# Side-chain swaps in a nanobody against a DUF4440 protein

The target is a DUF4440 domain-containing protein from Bacillaceae.

Target sequence: MRLIEEILKEYYQSWNDGFKTKDDSKIRSFMSSSFTGYWAFSDIEKPEVYDYHYDIINVLNQYDGNTIKEFNVISKIERKEGKNFLIIGTETSKITGAIHSAKCMYVWRLENDKWKLVREYIEMEN

Starting nanobody, numbered sequentially along the chain: EVQLVESGGGLVKPGGSLRLSCAASGFTFSSYPMAWFRQAPGKEREFVSAIAPTGRPYYADSVKGRFTISRDNAKNSLYLQMNSLRAEDTAVYYCAASLGLFGLRISESLFRYWGQGTLVTVSS

Predicted complex (target, then binder):
Amino acid sequence: MRLIEEILKEYYQSWNDGFKTKDDSKIRSFMSSSFTGYWAFSDIEKPEVYDYHYDIINVLNQYDGNTIKEFNVISKIERKEGKNFLIIGTETSKITGAIHSAKCMYVWRLENDKWKLVREYIEMEN
Amino acid sequence: EVQLVESGGGLVKPGGSLRLSCAASGFTFSSYPMAWFRQAPGKEREFVSAIAPTGRPYYADSVKGRFTISRDNAKNSLYLQMNSLRAEDTAVYYCAASLGLFGLRISESLFRYWGQGTLVTVSS
């Protein structure tokens, strides 16, 4: 069983590689078929909701290959005897030389011996 | 303070052209997707066009081939060239900015900052 920290690092690398290759296949390999995502900022009335079928290639095509995302864990809560993690952290993104940050909550769980991202909530801080 | 200020609206005959501009300030313009939305009297606001930080454009089906979106990151400006205008293009046009690490879906909820709008009237 691989450490969740290694999986998080690989997940973010898959996004950073995706901004260069415009290929979403590695990113999707981390996602549960039950994935649900939420995107927001603090004063939004309704967060945007999306699922596994979200058009990740279209996201990748909006940003150039110098785009970089990084993630710093604030809190990690182990559940279900180590088969599930609730993770809170800060995502920083460098886009055209400018730094942006968001607070994120992730749910990762073990599905058929592979770690899968099941839920995300992303709230922009800027 | 983020500000988006539209200009260039006016009265034009069917088949005519207008160019809308949006001046942006208070944020790193080049990092964000930008869009035009419009609202006709008595109707819901609808998507017109968007442009990614890379300059990749997106268009609603109703305007493809007639409208061209562009941006000038050095001038913090967004543009909409509207050609072959029709009566159904009459609306208030809004400039909008996404906070956009995630601006893929052309949903009003992804656009945090909005201008006050500029009126375009297409009438004979």
């Amino acid at each position: 069983m691989r450490l969740i920290e290694e999986i998080l690092k690989e997940y973010y690398q898959s996004w950073n590689d995706g901004f260069k290759t415009k290929d979403d296949s590695k990113i999707r390999s981390f996602m549960s078929s039950s994935f649900t995502g939420y995107w927001a900022f603090s004063d939004i009335e309704k967060p945007e909701v999306y699922d596994y079928h979200y058009d990740i290639i279209n996201v990748l095509n909006q940003y150039d290959g110098n785009t970089i995302k990084e993630f710093n864990v604030i809190s990690k809560i182990e559940r279900k005897e180590g088969k599930n993690f609730l993770i809170i952290g800060t995502e920083t993104s460098k886009i055209t030389g400018a730094i942006h940050s968001a607070k994120c909550m992730y749910v990762w769980r073990l599905e058929n011996d592979k770690w899968k991202l099941v839920r995300e909530y992303i709230e922009m801080e800027n | 303070e983020v500000q988006l200020v539209e200009s260039g609206g006016g009265l034009v005959k069917p088949g005519g052209s207008l160019r809308l501009s949006c001046a942006a300030s208070g944020f790193t313009f080049s990092s964000y997707p930008m869009a035009w939305f419009r609202q006709a009297p008595g109707k819901e606001r609808e998507f017109v066009s968007a442009i990614a930080p890379t300059g990749r454009p997106y268009y609603a089906d109703s305007v493809k081939g007639r409208f061209t979106i562009s941006r000038d990151n050095a001038k913090n400006s967004l543009y909409l060239q509207m050609n072959s205008l029709r009566a159904e293009d009459t609306a208030v046009y809004y400039c909008a900015a996404s906070l956009g690490l995630f601006g893929l879906r052309i949903s009003e909820s992804l656009f945090r900052y909005w201008g006050q709008g500029t009126l375009v009237t297409v009438s004979s």

All structures and outcomes here are computed predictions, so experiments might show something different.

## Step 1: Leu104→Ile

Q: Would Leu104→Ile in CDR3 hurt how this binder sticks to the target?

A: Yes, it is predicted to hurt. Isoleucine keeps leucine's contact with target Gln62, and its backbone adds hydrogen bonds to target Asn58 and Gln62. However, CDR1 loses hydrogen bonds to target Thr96 and His100, which may outweigh the gain. The starting design remains the baseline.

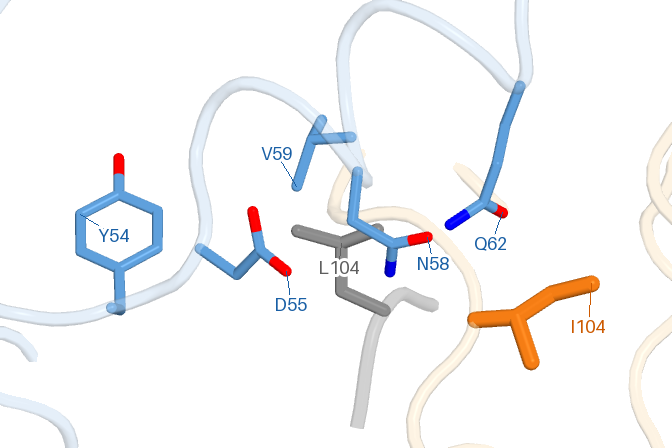
Leu104→Ile, with the old side chain gray, the new one orange, and target residues, including Asn58 and Gln62, blue. These views use one predicted model apiece and draw its polar contacts as dashes; only those that persist from model to model count as bonds in the text.

## Step 2: Ser31→Arg

Q: Where does the CDR1 swap Ser31→Arg land relative to the baseline?

A: Far below it in predicted binding, so serine stays. Serine rests against target Ile95 and hydrogen-bonds to that residue's backbone and to target Thr96 and His100. The arginine variant cannot be placed reliably on the target, perhaps because the long side chain lacks room.

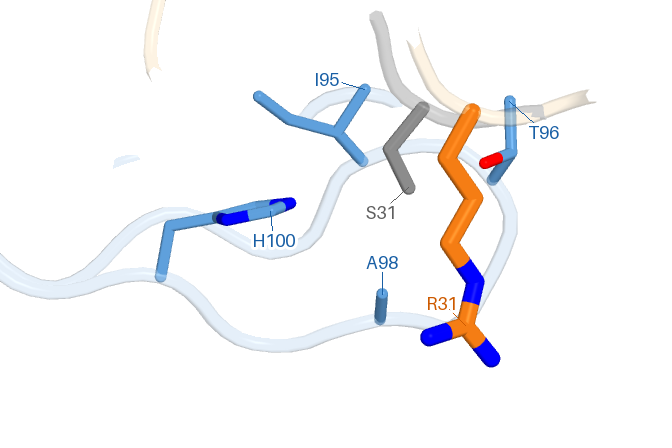
Ser31→Arg, with target Ile95, Thr96, Ala98 and His100.

## Step 3: Leu104→Gln

Q: I'm deciding whether to order Leu104→Gln. Does it bind better or worse than the baseline?

A: Far better, by prediction, and it becomes the baseline. Leucine leans on target Gln62, whereas glutamine lies against target Tyr54 and hydrogen-bonds to the backbone of target His53. Binder Phe102 now engages Gln62, although CDR1 loses some hydrogen bonds. An amide can make polar contacts that leucine and isoleucine cannot, which may help CDR3 settle differently.

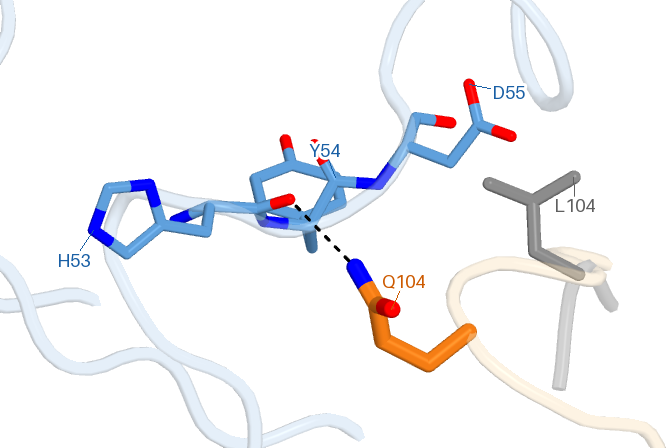
Leu104→Gln near target His53, Tyr54 and Asp55, with the old binder laid onto the new pose.

## Step 4: Phe102→Asn

Q: Would Phe102→Asn in CDR3 weaken the binder's hold?

A: Yes, it is expected to, so phenylalanine stays. Phe102 sits against target Gln62, with its backbone hydrogen-bonded to target Asn58 and Gln62. Asparagine loses these contacts and only grazes target Glu48 and Val59. The nonpolar ring may help position the loop's backbone.

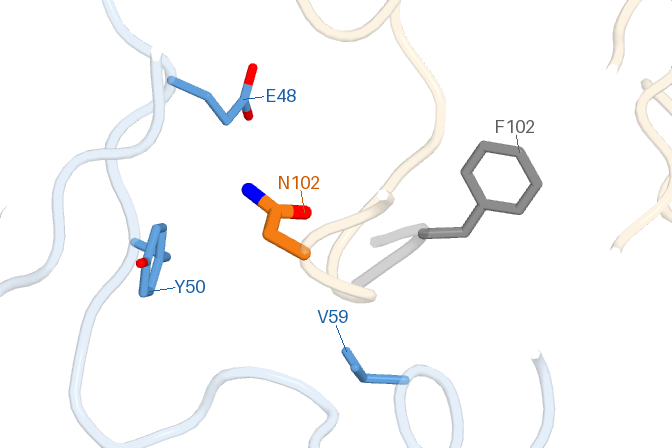
Phe102→Asn near target Glu48, Tyr50 and Val59, with the old binder overlaid on the new pose.

## Step 5: Gly103→Arg

Q: Where does Gly103→Arg in CDR3 stand against the baseline?

A: Above it in predicted binding, so arginine is carried forward. Glycine offers only a backbone hydrogen bond to target Asn58. Arginine reaches target Trp39, Tyr50, Tyr54 and Val59 and forms a salt bridge with target Glu48, while binder Ser107 and Ser109 lose their hydrogen bonds to that acid. A long, positive side chain plausibly suits this aromatic patch with its acidic neighbour.

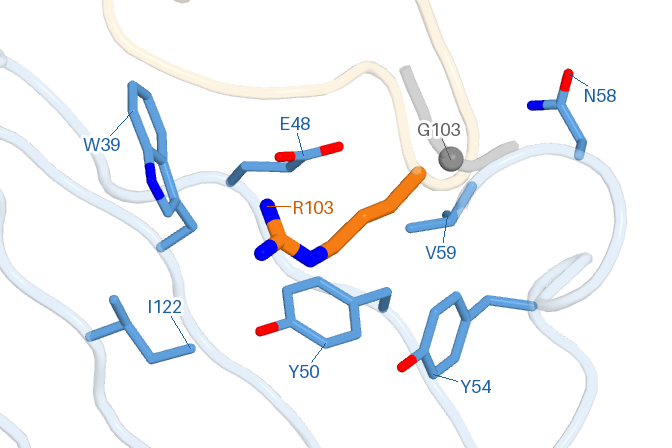
Gly103→Arg among target Trp39, Glu48, Tyr50, Tyr54 and Val59.

## Step 6: Leu99→Ile and Arg112→Lys

Q: If I order Leu99→Ile with Arg112→Lys, both in CDR3, should I expect better or worse binding?

A: Worse; predicted binding drops, and neither is kept. Isoleucine retains target Phe41 and Met124 but loses Trp39 and Asn126. Lysine retains Phe41 but loses the salt bridge to target Asp43. Binder Arg103 also loses its bridge to target Glu48, which bonds to binder Ser107 and Ser109 again. Either swap could be responsible.

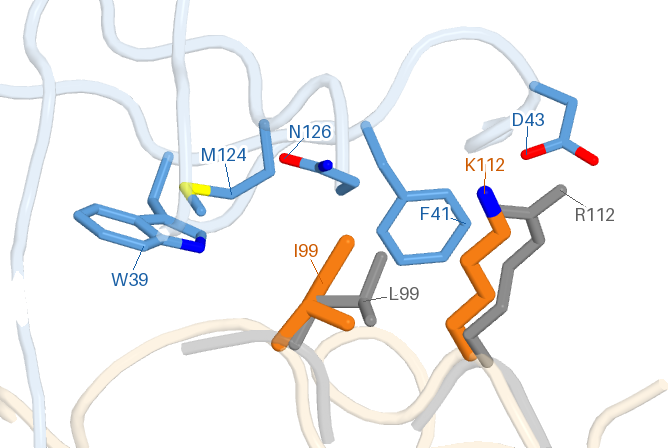
Leu99→Ile and Arg112→Lys, with target Trp39, Phe41, Asp43, Met124 and Asn126.

## Step 7: Pro53→Ile and Arg112→Lys

Q: Would pairing Pro53→Ile in CDR2 with Arg112→Lys hurt binding?

A: Yes, the predicted loss is large, and both are dropped. Isoleucine keeps proline's contact with target Tyr63 and adds Gln62, but binder Thr54 loses its backbone-to-backbone hydrogen bond with Gln62, and binder Ser31 changes partners. Lysine again misses target Asp43. Removing proline's rigidity may unsettle CDR2, though this pair cannot isolate that effect.

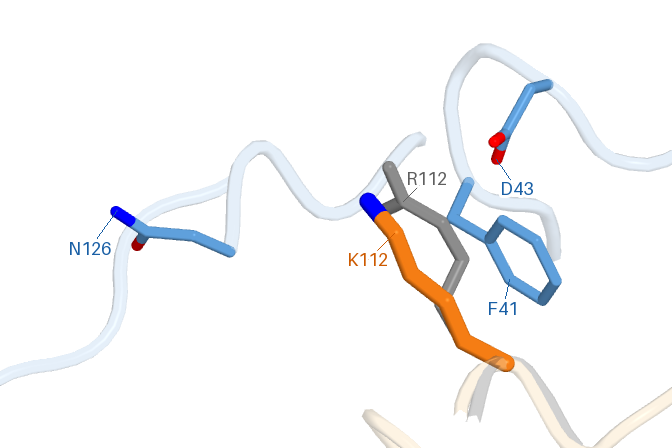
Arg112→Lys, with target Phe41, Asp43 and Asn126.

## Step 8: Thr54→Arg

Q: Where does Thr54→Arg in CDR2 land relative to the baseline?

A: Far below it, as modelled, so threonine stays. Both residues contact target Gln62, Tyr63 and Asp64, but only threonine hydrogen-bonds to the target backbone at Asn61 and Gln62. Binder Ser31 and Pro53 also lose contacts, while CDR3 gains some. A short hydroxyl side chain seems better matched to this close approach.

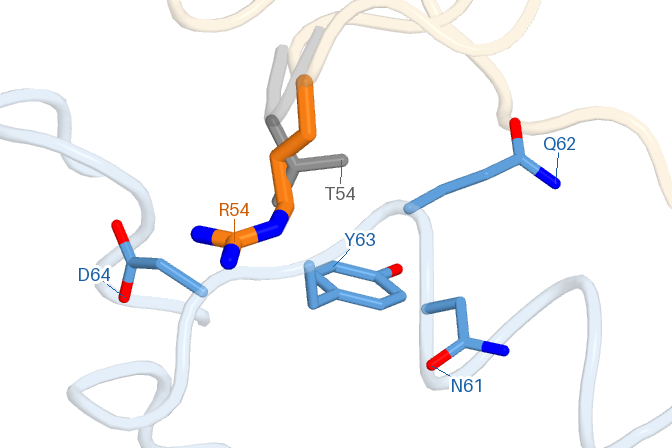
Thr54→Arg beside target Asn61, Gln62, Tyr63 and Asp64.

## Step 9: Ala52→Gln

Q: I'm considering ordering Ala52→Gln in CDR2. Does it bind better or worse than the baseline?

A: Much worse, by prediction, so alanine stays. Either residue touches target Gln62, but with glutamine, binder Thr54 and Tyr58 lose hydrogen bonds to it, and Tyr58 no longer rests on target Asn58. The extra bulk probably crowds these neighbours.

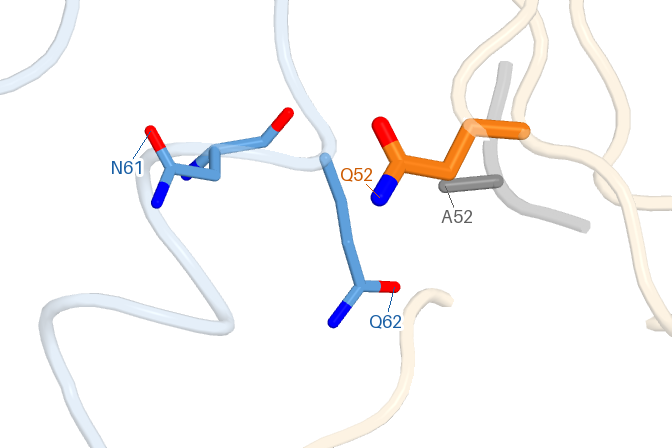
Ala52→Gln beside target Asn61 and Gln62.

## Step 10: Ser31→Tyr

Q: Would Ser31→Tyr in CDR1 hurt how the binder sticks?

A: Yes, it is predicted to hurt badly, and it is not kept. Tyrosine still meets target Ile95 and His100 and adds Tyr63, but loses serine's hydrogen bond to His100. Binder Thr28, Thr54 and Leu99 also shed contacts. Together with the arginine result, this suggests that large side chains fit poorly here.

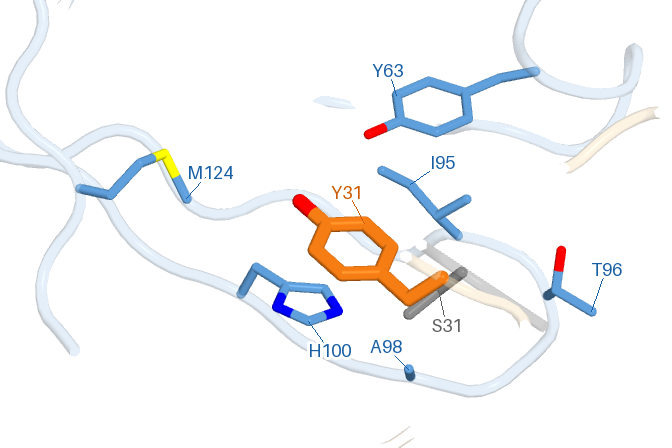
Ser31→Tyr, with target Tyr63, Ile95 and His100.

## Step 11: Arg112→Tyr

Q: How does Arg112→Tyr in CDR3 compare with the baseline?

A: It is predicted to be on par, and arginine stays. Tyrosine keeps the contact with target Phe41 and trades the salt bridge with target Asp43 for contact and a hydrogen bond with target Asn126. Binder Arg103 loses its bridge to target Glu48, while binder Gln104 regains target Tyr54. The gains and losses seem to cancel.

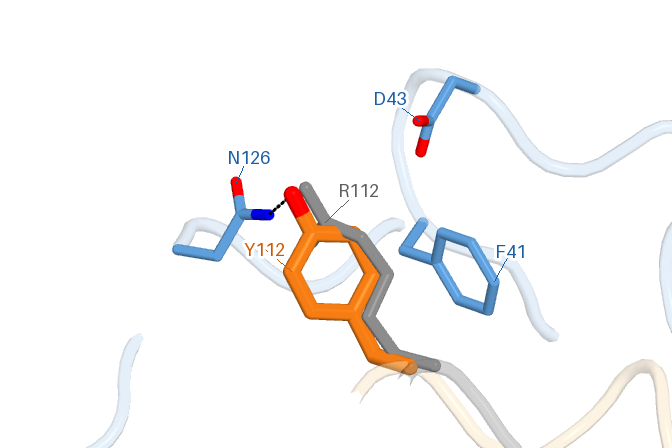
Arg112→Tyr, with target Phe41, Asp43 and Asn126.

## Step 12: Phe111→Ile

Q: Before I order Phe111→Ile in CDR3, does it bind better or worse than the baseline?

A: Worse; computed binding drops sharply, so phenylalanine stays. Both residues merely brush target Phe41, so their own contacts do not explain the result. Elsewhere, binder Arg56 loses its hydrogen bond to target Asn58, and binder Arg103 loses its bridge to target Glu48 and its contact with target Val59. The ring may support the loop from within.

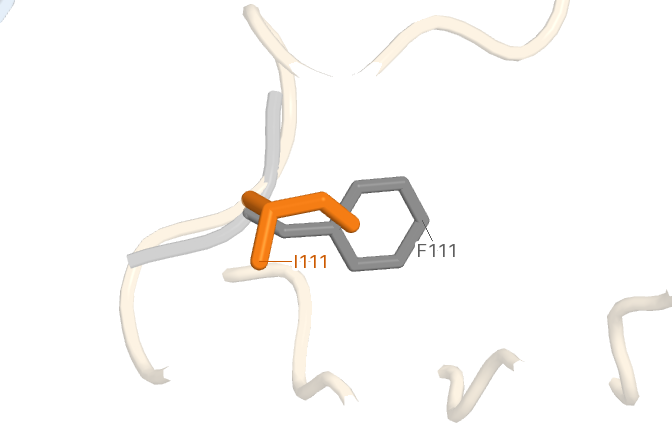
Phe111→Ile, with no target residue close enough to draw.

## Step 13: Thr28→Pro and Leu101→Asn

Q: Would Thr28→Pro in CDR1 together with Leu101→Asn in CDR3 hurt binding?

A: No, the pair is predicted to help, and both join the baseline. Proline rests on target Ala98, as threonine does. Asparagine keeps leucine's contacts with target Val59 and Tyr63 but leaves Gln62, and binder Gln104 loses a hydrogen bond to the backbone of target Asp51. These contacts do not explain the gain, and neither swap can be credited alone.

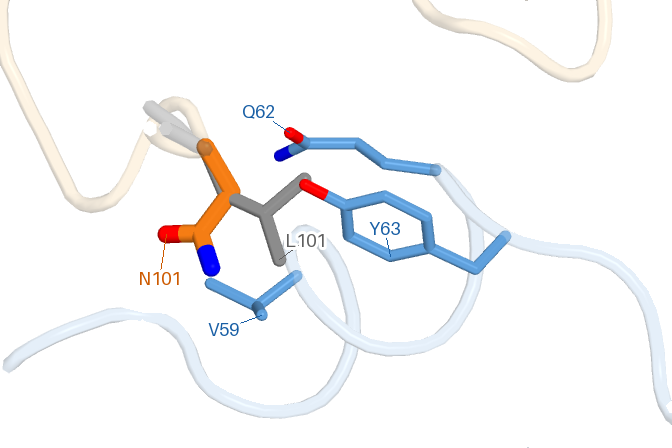
Leu101→Asn, with target Val59, Gln62 and Tyr63.

## Step 14: Arg103→Asp

Q: Where does Arg103→Asp in CDR3 land relative to the baseline?

A: Below it in predicted binding, so arginine stays. Aspartate gives up arginine's contacts with target Trp39, Tyr50 and Tyr54, and replaces the salt bridge with a negative charge close to target Glu48. Shorter reach and repulsion probably both contribute.

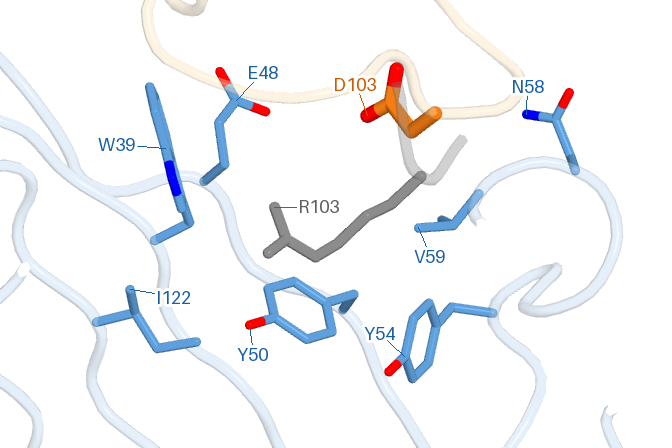
Arg103→Asp, with target Trp39, Glu48, Tyr50 and Tyr54.

## Step 15: Phe102→His

Q: I'm deciding whether to order Phe102→His in CDR3. Is its binding better or worse than the baseline's?

A: Worse, as modelled, so it is set aside. Like asparagine, histidine loses phenylalanine's backbone hydrogen bonds to target Asn58 and Gln62 and only skims target Glu48 and Val59. A smaller, more polar ring apparently cannot hold the loop in the same position.

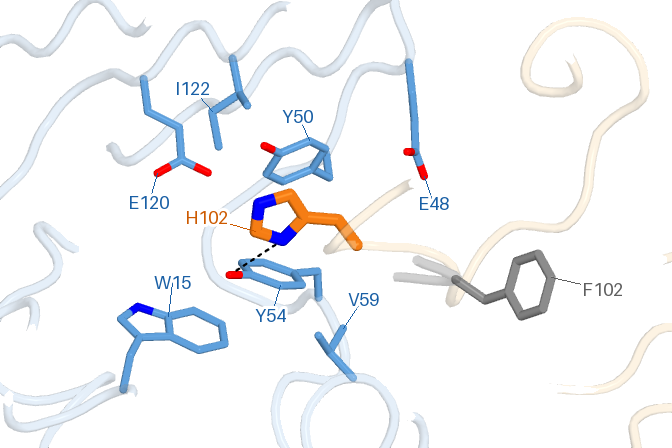
Phe102→His near target Glu48, Tyr50 and Val59, with the old binder laid onto the new pose.

## Step 16: Ser109→Gly

Q: Would Ser109→Gly in CDR3 loosen the binder's hold?

A: No, no real effect is predicted, and serine stays. Both residues make only faint contact with target Phe41 and Ile44, so the hydroxyl probably contributes little. Binder Arg112 sits less snugly against target Asp43 but keeps its salt bridge.

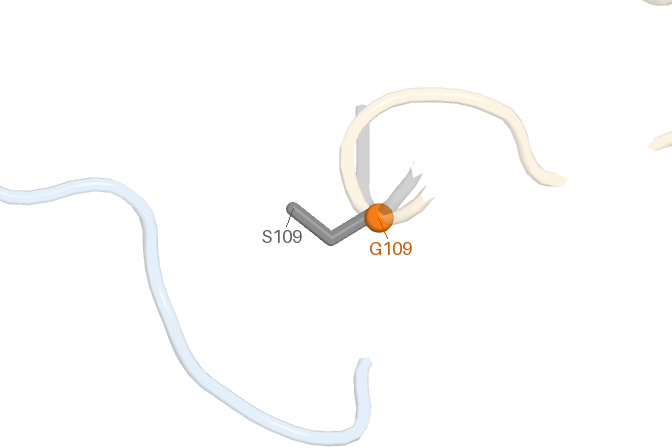
Ser109→Gly, with no target residue near enough to show.

## The design with Thr28→Pro, Leu101→Asn, Gly103→Arg and Leu104→Gln

The best design carries these four swaps. It is predicted to bind far better than the start, and its interface is modelled with confidence.

Final sequence: EVQLVESGGGLVKPGGSLRLSCAASGFPFSSYPMAWFRQAPGKEREFVSAIAPTGRPYYADSVKGRFTISRDNAKNSLYLQMNSLRAEDTAVYYCAASLGNFRQRISESLFRYWGQGTLVTVSS

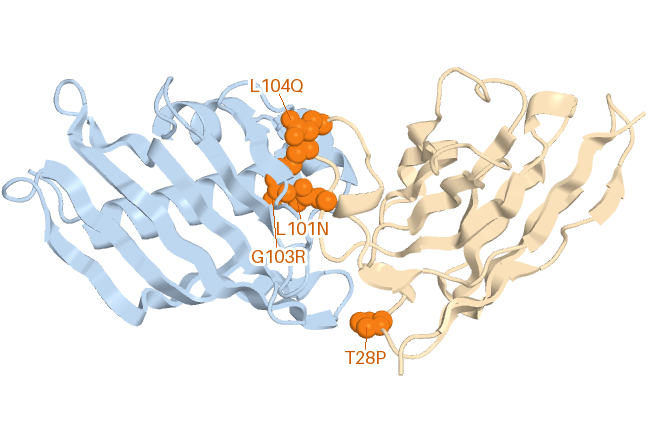
The whole final complex, with the target pale blue, the binder pale orange, and side chains that differ from the start as orange spheres.

## What this target wants from a binder

In CDR3, the predictions favor a long, positive Arg103 against target Trp39, Glu48, Tyr50 and Tyr54, and a polar Gln104 that can reach the target backbone. They also favor phenylalanine at binder position 102, beside target Asn58 and Gln62, and at 111, despite its scant direct contact. Binder Leu99 and Leu110 give target Trp39 nonpolar partners. Binder Pro28 and Asn101 are supported only as a pair.

In CDR1 and CDR2, the predictions favor compact residues: binder Ser31 hydrogen-bonding to target His100, and binder Ala52, Pro53 and Thr54 lying close along target Asn61 to Asp64.

The modelled results argue against bulky side chains at binder positions 31, 52 and 54, smaller polar ones at 102, an acid at 103, and isoleucine at 104 or 111. Lys112 appears only in losing pairs, so its own effect is unresolved, while Tyr112 and Gly109 are each predicted to be tolerated without benefit.